The starting design was an 84-residue helical minibinder that lay with its first and fifth helices against a eukaryotic AMP-dependent synthetase/ligase domain-containing protein.

Target sequence: DVGVWLPDGRLKIIDRKKNIFKLSQGEYVAPEKIELVIKGSVYVNQPFVYGDSLHSVLVGIVVPEEAELKTLAASLGVAGSFEELCANAKVVVDAVQKDIVAVSKKGGLYGFETVRALSLHPEPFTVENDLMTPTFKLKRNEVKKAFLKEIDARRSVSW

Starting binder sequence: SAYERLLEEIARNFLEDNGADDEFIEELLARARPDLSPEENLREFASEEMRRAFPAFFDEHRRAKIVRRFARYLRQFARLAARQ

Structure prediction before any mutation:
């Protein structure tokens, strides 16, 4: 947290990294910091990073860039609709995962800050589906609830 | 107006979510030209000051991607406003 002293002597906490959580190994993680770095991938439209004190692994729920994902899939010899690629195309998902790891390293993230469990989803987070506020901030609790099964499944794989 | 205030808040949230700090956001919004759309203002803000303050915004690929993301938010906003 970052604090500033106001003229009347009060301390105002300016938390530049909200929604901080602690992993089971004791490391603190700022998901919004990680999400900002992950947005550097050409394949990522909207990221959501989650972890908690019961698990050592960060999970990424990512809405990919449709055009870039389809180009990647074609280069890997994989056909499918955007929805099919997100749900079923392991080779494509693994390639996106590899790119996210590379972008994370370039962006200076530590190993415990690197998303290694990834789920792709075709439906964007929107105000209409109640995953964003009317001012276009992500409703983190709603996204967690909407993807709880995916989060749990990804945390049980290898790490 | 209420519409204009909401649009400004959306622009603030977008800039924050793409790495701008509060001081830079306030400076950019203070320099915004009211005769330009929010997207046009963002393109105008690819100035020397923006490059100096936010190097991640300055390669052409990343700038183009950020502008495309903002355009997507504006299209969503326009759809929501049209339902009224």
């Amino acid at each position: 947290d970052v604090g500033v002293w106001l003229p009347d002597g009060r301390l105002k906490i300016i938390d530049r990294k909200k929604n901080i959580f602690k992993l089971s190994q004791g490391e603190y993680v700022a998901p919004e910091k990680i999400e900002l770095v992950i947005k550097g991938s050409v394949y990522v439209n909207q990221p959501f990073v989650y972890g908690d004190s019961l698990h050592s692994v960060l999970v990424g729920i990512v809405v990919p860039e449709e055009a870039e994902l389809k180009t990647l899939a074609a280069s890997l010899g994989v056909a499918g609709s955007f929805e099919e690629l997100c749900a079923n195309a392991k080779v494509v998902v693994d390639a996106v995962q590899k790119d996210i790891v590379a972008v994370s390293k370039k962006g200076g993230l530590y190993g415990f800050e690197t998303v290694r469990a990834l789920s792709l989803h075709p439906e964007p987070f929107t105000v209409e589906n109640d995953l964003m506020t009317p001012t276009f901030k992500l409703k983190r609790n709603e996204v967690k609830k909407a993807f709880l099964k995916e989060i749990d499944a990804r945390r049980s794989v290898s790490w | 107006s209420a519409y204009e205030r909401l649009l400004e808040e959306i622009a603030r949230n977008f800039l924050e979510d793409n790495g701008a700090d509060d001081e830079f956001i306030e400076e950019l919004l203070a320099r915004a030209r009211p005769d330009l759309s929010p997207e046009e203002n963002l393109r105008e803000f690819a100035s020397e000051e923006m490059r100096r303050a936010f190097p991640a915004f300055f390669d052409e690929h990343r700038r183009a991607k950020i502008v495309r993301r903002f355009a997507r938010y504006l299209r969503q906003f326009a759809r929501l406003a049209a339902r009224q």

On helix 1, Ile10 rested against the target's Thr135 and Phe136, Asn13 hydrogen-bonded to Thr135, and Asp17 paired with target Lys137. Helix 5 gathered Tyr73, Gln76 and Phe77 around that same phenylalanine, while its arginines reached target Glu65 and Glu128. All structures and effects on binding described here were computed, and none was measured.

The first round combined L6I and Q76L, and the variant was predicted to bind far less strongly than the start, which served as the baseline. Binder Leu6 had only grazed the target, whereas Gln76 had touched target Thr126 and Phe136 and hydrogen-bonded to the Val127 backbone. The variant could not be placed reliably, leaving the cause unclear.

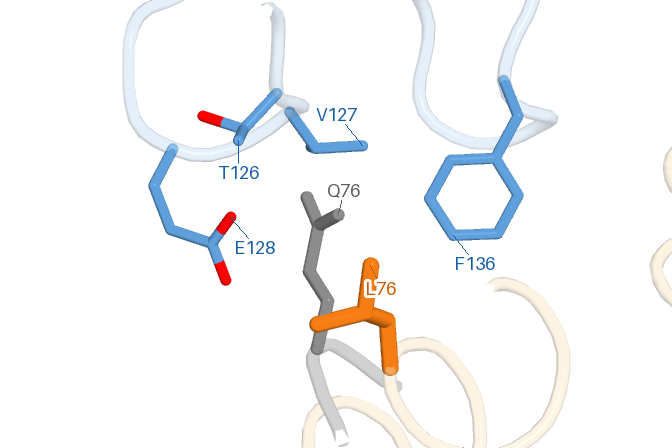
Q76L beside target Thr126, Val127, Glu128 and Phe136, with the old side chain gray, the new one orange and target residues blue. These views use one predicted model apiece and draw its polar contacts as dashes; only those that persist from model to model count as bonds in the text.

After L6I, Q76R and R79Y, predicted affinity stood below the baseline's. Ile6 made no stable contact and Arg76 still met target Phe136, but Tyr79 merely brushed target Glu128, where arginine had formed a salt bridge. Binder Arg83 lost its bridge to that glutamate too, so weakened charge pairing was a plausible cause.

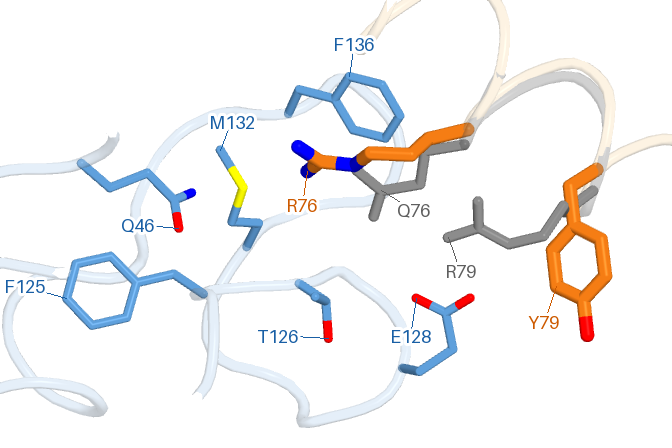
Q76R and R79Y near target Thr126, Glu128 and Phe136, with the old binder laid onto the new pose.

With Y73T and A78E, computed binding went up, and the pair entered the baseline. The smaller Thr73 kept tyrosine's contact with target Phe136, while position 78 had no lasting target contact before or after. Binder Gln76 actually lost its hold on target Thr126 and Val127, so the contacts did not explain the gain.

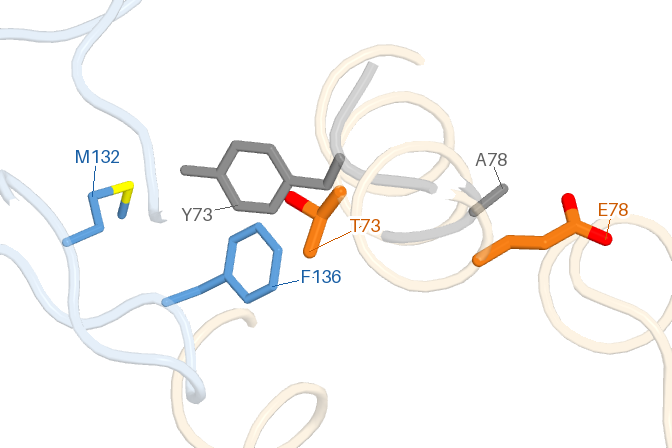
Y73T and A78E with target Met132 and Phe136.

When I10E, E16N and L80E were introduced, the predicted verdict was severe impairment, with no dependable pose. Ile10 had nestled against target Thr135 and Phe136, Leu80 against target Val127 and Glu128, and binder Glu16 had paired with target Arg16. Putting carboxylates at two nonpolar contacts while removing a salt bridge offered several possible causes.

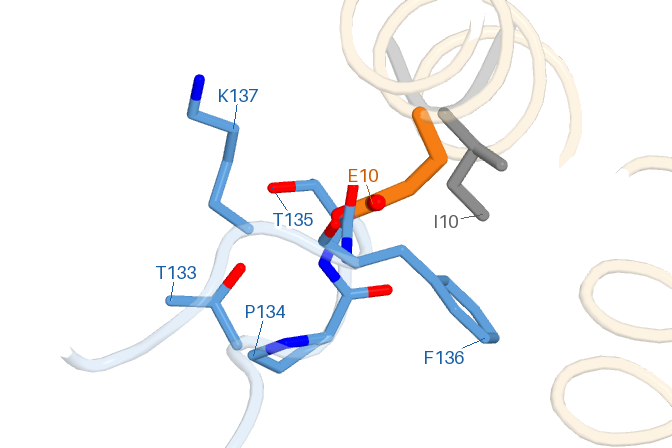
I10E laid onto the earlier design's pose, near target Pro134, Thr135 and Phe136.

The modelled consequence of E9S, N13D and K65R for complex formation was a large loss. The binder shifted, and both Ser9 and the unchanged Ile10 lost contact with target Thr135. Asp13 stayed against target Lys137 but gave up asparagine's hydrogen bonds to Thr135, perhaps because it lacks the amide donor. A new bond from Arg65 to the backbone of target Ser41 apparently could not compensate.

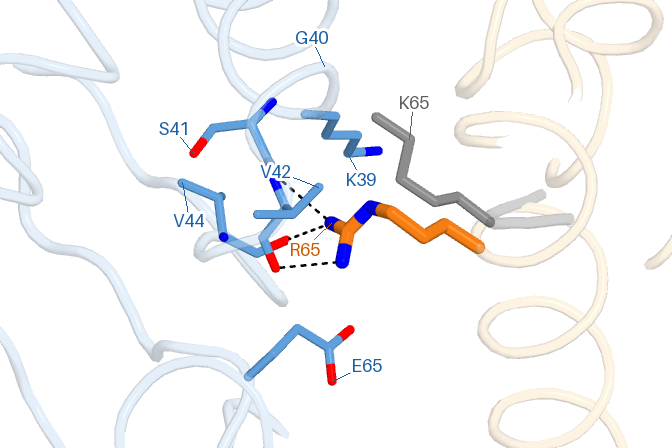
K65R among target Lys39, Ser41, Val42 and Val44.

E9L, E16D and R72E together were likely a major setback, and yielded no trustworthy arrangement of the complex. Glu9 had leaned on target Thr135, and Glu16 had bridged to target Arg16. Arg72 had bonded to target Asn45 and Glu65, so reversing its charge may have turned attraction into repulsion.

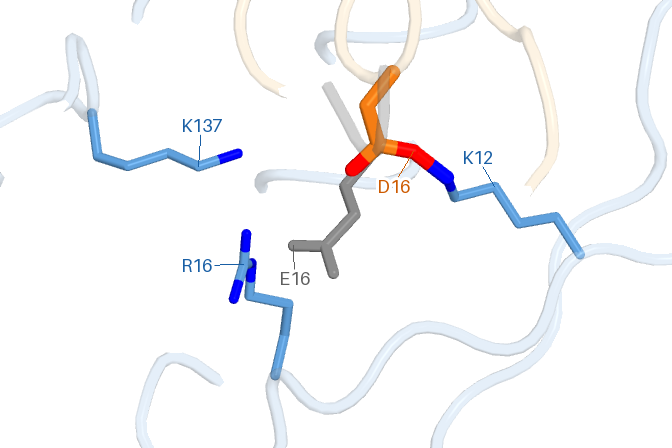
E16D with target Lys12, Arg16 and Lys137.

The N13Y and R62Q variant was expected to bind much less strongly, and its placement was uncertain. Arg62 had lain against target Trp5, while Asn13 had bonded to both the backbone and side chain of target Thr135. A bulky tyrosine would probably struggle to reproduce that close polar fit.

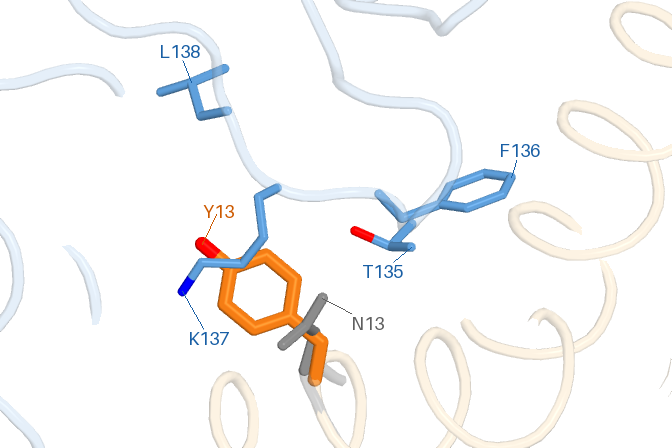
N13Y laid onto the earlier design's pose, beside target Thr135, Phe136 and Lys137.

Computed affinity after L6F, N13Q and G19A fell far below the baseline's, again without a credible pose. Binder Leu6 and the loop residue Gly19 had only skimmed the target. Glutamine retains the amide of Asn13 but carries it one carbon farther out, which may have spoiled the bonds to target Thr135, although the other substitutions could also have contributed.

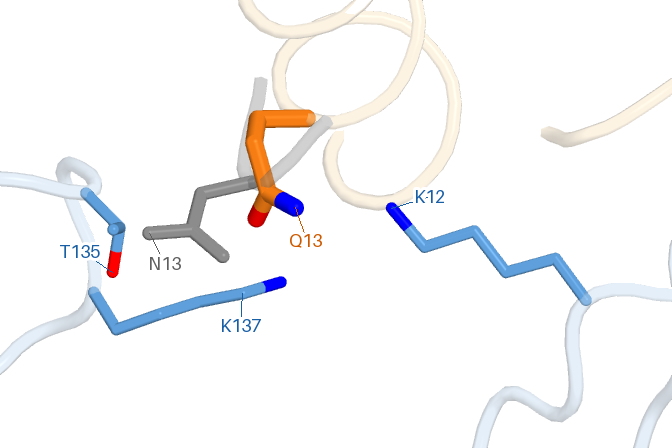
N13Q with target Lys12, Thr135 and Lys137.

With I10V alone, predicted binding rose, and valine was carried forward. It kept isoleucine's contacts with target Thr135 and Phe136. Across the interface, binder Lys65 gained a hydrogen bond to the backbone of target Lys39, and binder Arg69 traded its contact with Lys39 for a salt bridge to target Glu65. Trimming one carbon may have let the binder settle more comfortably.

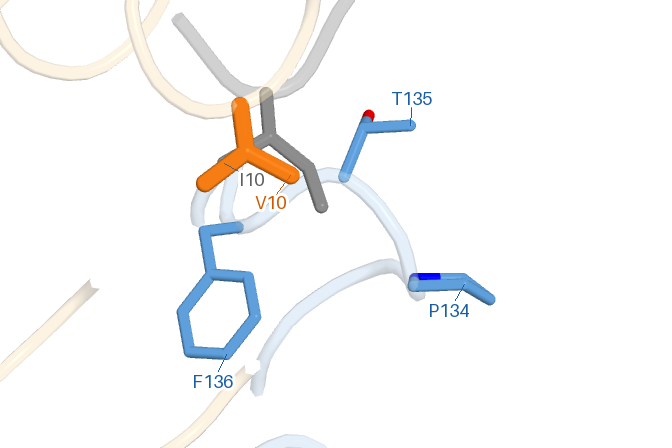
I10V beside target Pro134, Thr135 and Phe136.

Once R69Y was introduced, the computed verdict was impairment. Arg69 had hydrogen-bonded to the backbone of target Val44 and paired with target Glu65. In a shifted pose, tyrosine touched and hydrogen-bonded to target Asn45 and Glu65, but a neutral ring seemed a poor replacement for arginine's charge and backbone bond.

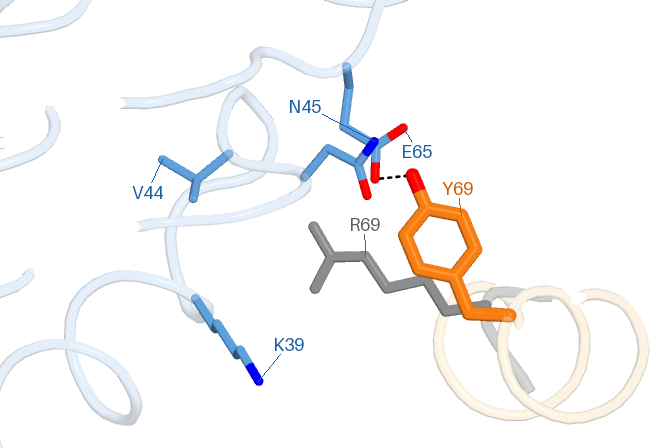
R69Y with target Lys39, Val44, Asn45 and Glu65.

For E9Q, G19V and R69W, the predicted consequence was a loss of binding. Gln9 stayed on target Thr135, the Val19 backbone bonded to target Arg16, and binder Asn18 gained a bond to target Lys39. Trp69 hydrogen-bonded to target Glu65, but the pose moved and neither position 69 nor Arg72 kept its salt bridge there. As with tyrosine, this suggested that the site preferred positive charge.

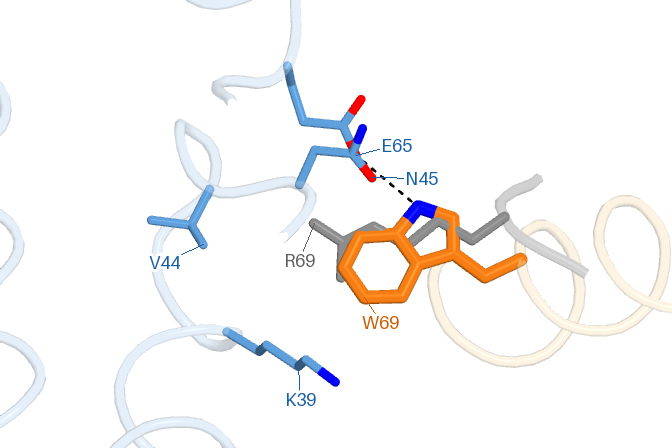
R69W with target Lys39, Val44, Asn45 and Glu65.

T73L was likely a setback. Leucine met target Phe136 just as threonine had, so the contacts gave no clear reason. Since tyrosine had also been replaced in a favorable round, a small, somewhat polar side chain may have suited this helix 5 position best.

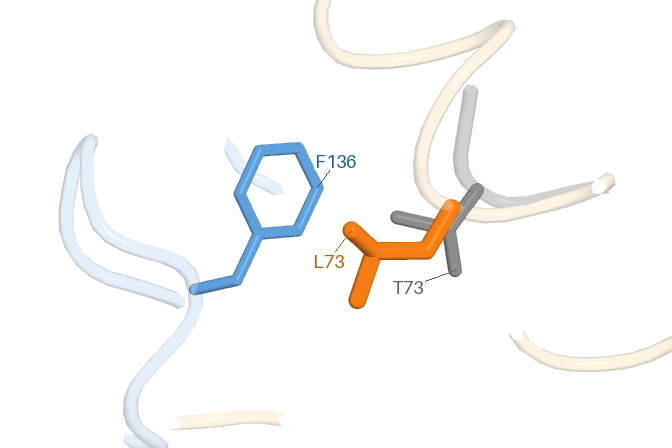
T73L beside target Phe136.

The variant carrying E9R, V10S and R72S was predicted to bind far more weakly, and no reliable complex emerged. The substitutions reversed a charge beside target Thr135, made a nonpolar contact with target Phe136 polar, and removed an arginine that had engaged target Asn45 and Glu65. Their separate effects could not be distinguished.

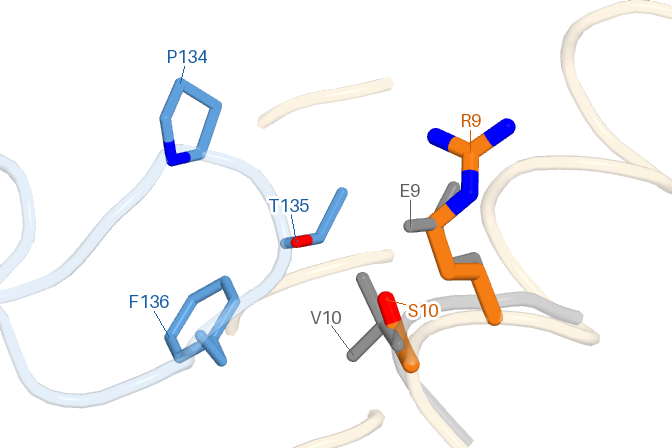
V10S and E9R laid onto the earlier design's pose, near target Pro134, Thr135 and Phe136.

Following E23Y and L80F, modelled affinity stood far below that of the baseline. Position 23, on helix 2, made no consistent target contact in either form. Leu80 had touched target Val127, Glu128 and Phe136, whereas phenylalanine met Val127 and Pro134. The ring may have fitted poorly, though an indirect effect of Tyr23 remained possible.

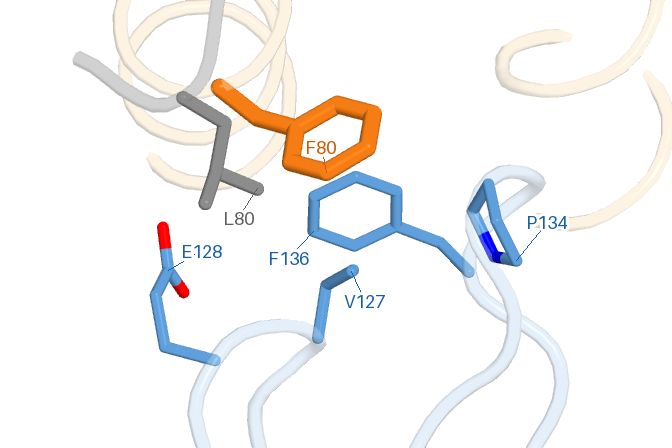
L80F among target Val127, Glu128, Pro134 and Phe136.

With R62L, K65L and Q76E, expected binding went up, and all three joined the baseline. Arg62 had hardly reached the target, but Leu62 settled on its Gly40 and Val42. Leu65 exchanged lysine's bonds to the backbone of target Lys39 and Ser41 for contact with target Val42, Glu65 and Glu68. The pose shifted, bringing binder Phe57 onto target Val37, Lys106 and Gly107. This added packing plausibly outweighed two apparent costs: Glu76, still on target Phe136, sat near the like-charged Glu128, and binder Arg72 lost its bond to target Asn45.

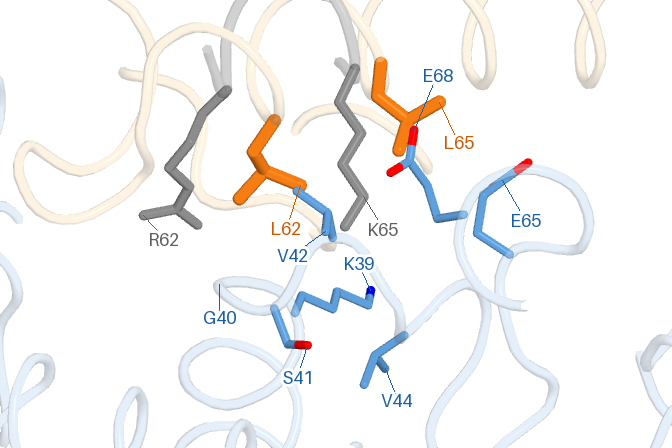
K65L and R62L with target Gly40, Val42, Glu65 and Glu68.

When D17Q and H61R were introduced, the prediction was impaired binding. Gln17 kept its main-chain bond to target Lys39 and added a bond to the backbone of target Phe136, but gave up the salt bridge to Lys137. Arg61 stayed on target Val42 and turned histidine's hydrogen bond to target Glu68 into a salt bridge, while binder Phe57 lost its recent packing. Those losses may have exceeded the gains.

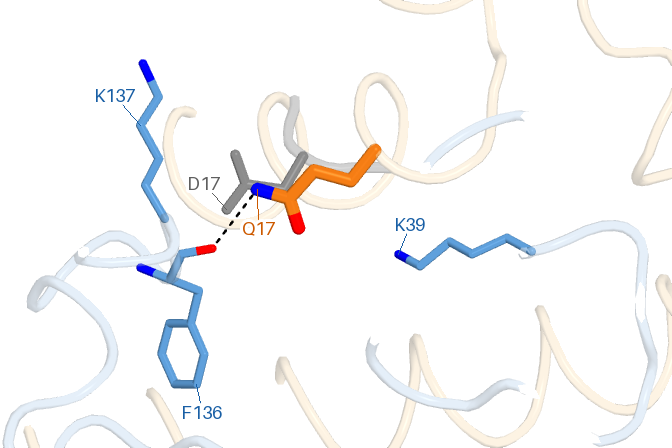
D17Q beside target Lys39, Phe136 and Lys137.

The best design overall carried I10V, R62L, K65L, Y73T, Q76E and A78E. It was predicted to bind far better than the start, with a confidently modelled interface.

Final binder sequence: SAYERLLEEVARNFLEDNGADDEFIEELLARARPDLSPEENLREFASEEMRRAFPAFFDEHLRALIVRRFARTLREFERLAARQ

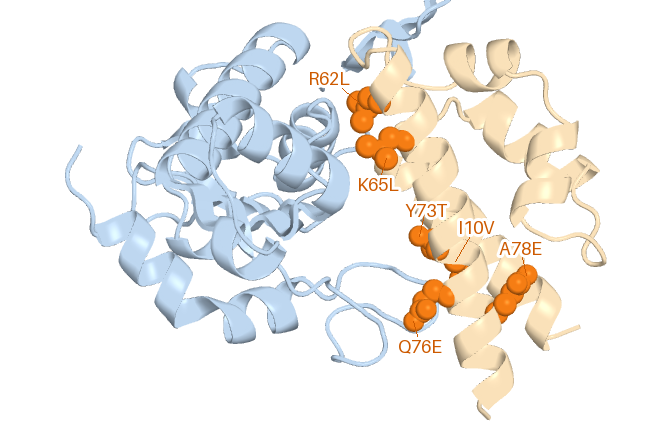
The whole final complex, with the target pale blue, the binder pale orange and side chains that differ from the start as orange spheres.

The predictions favored a close fit around the target's Thr135 and Phe136 loop: a compact nonpolar valine at binder position 10, asparagine's short amide at 13, threonine at 73, and packing from Phe77 and Leu80. They also favored complementary charges, with Asp17 facing target Lys137, Arg69 and Arg72 facing target Glu65, and Arg79 and Arg83 facing target Glu128. Near target Val42, the preferred design offered leucines at 62 and 65, with its loop residue Phe57 packed against target Val37.

The predictions argued against aromatic rings at binder position 69 and leucine at 73. Less certainly, because those substitutions came in groups, they discouraged polar residues at 10, replacing Asn13 or Leu80, and removing the charges at 17, 72 or 79.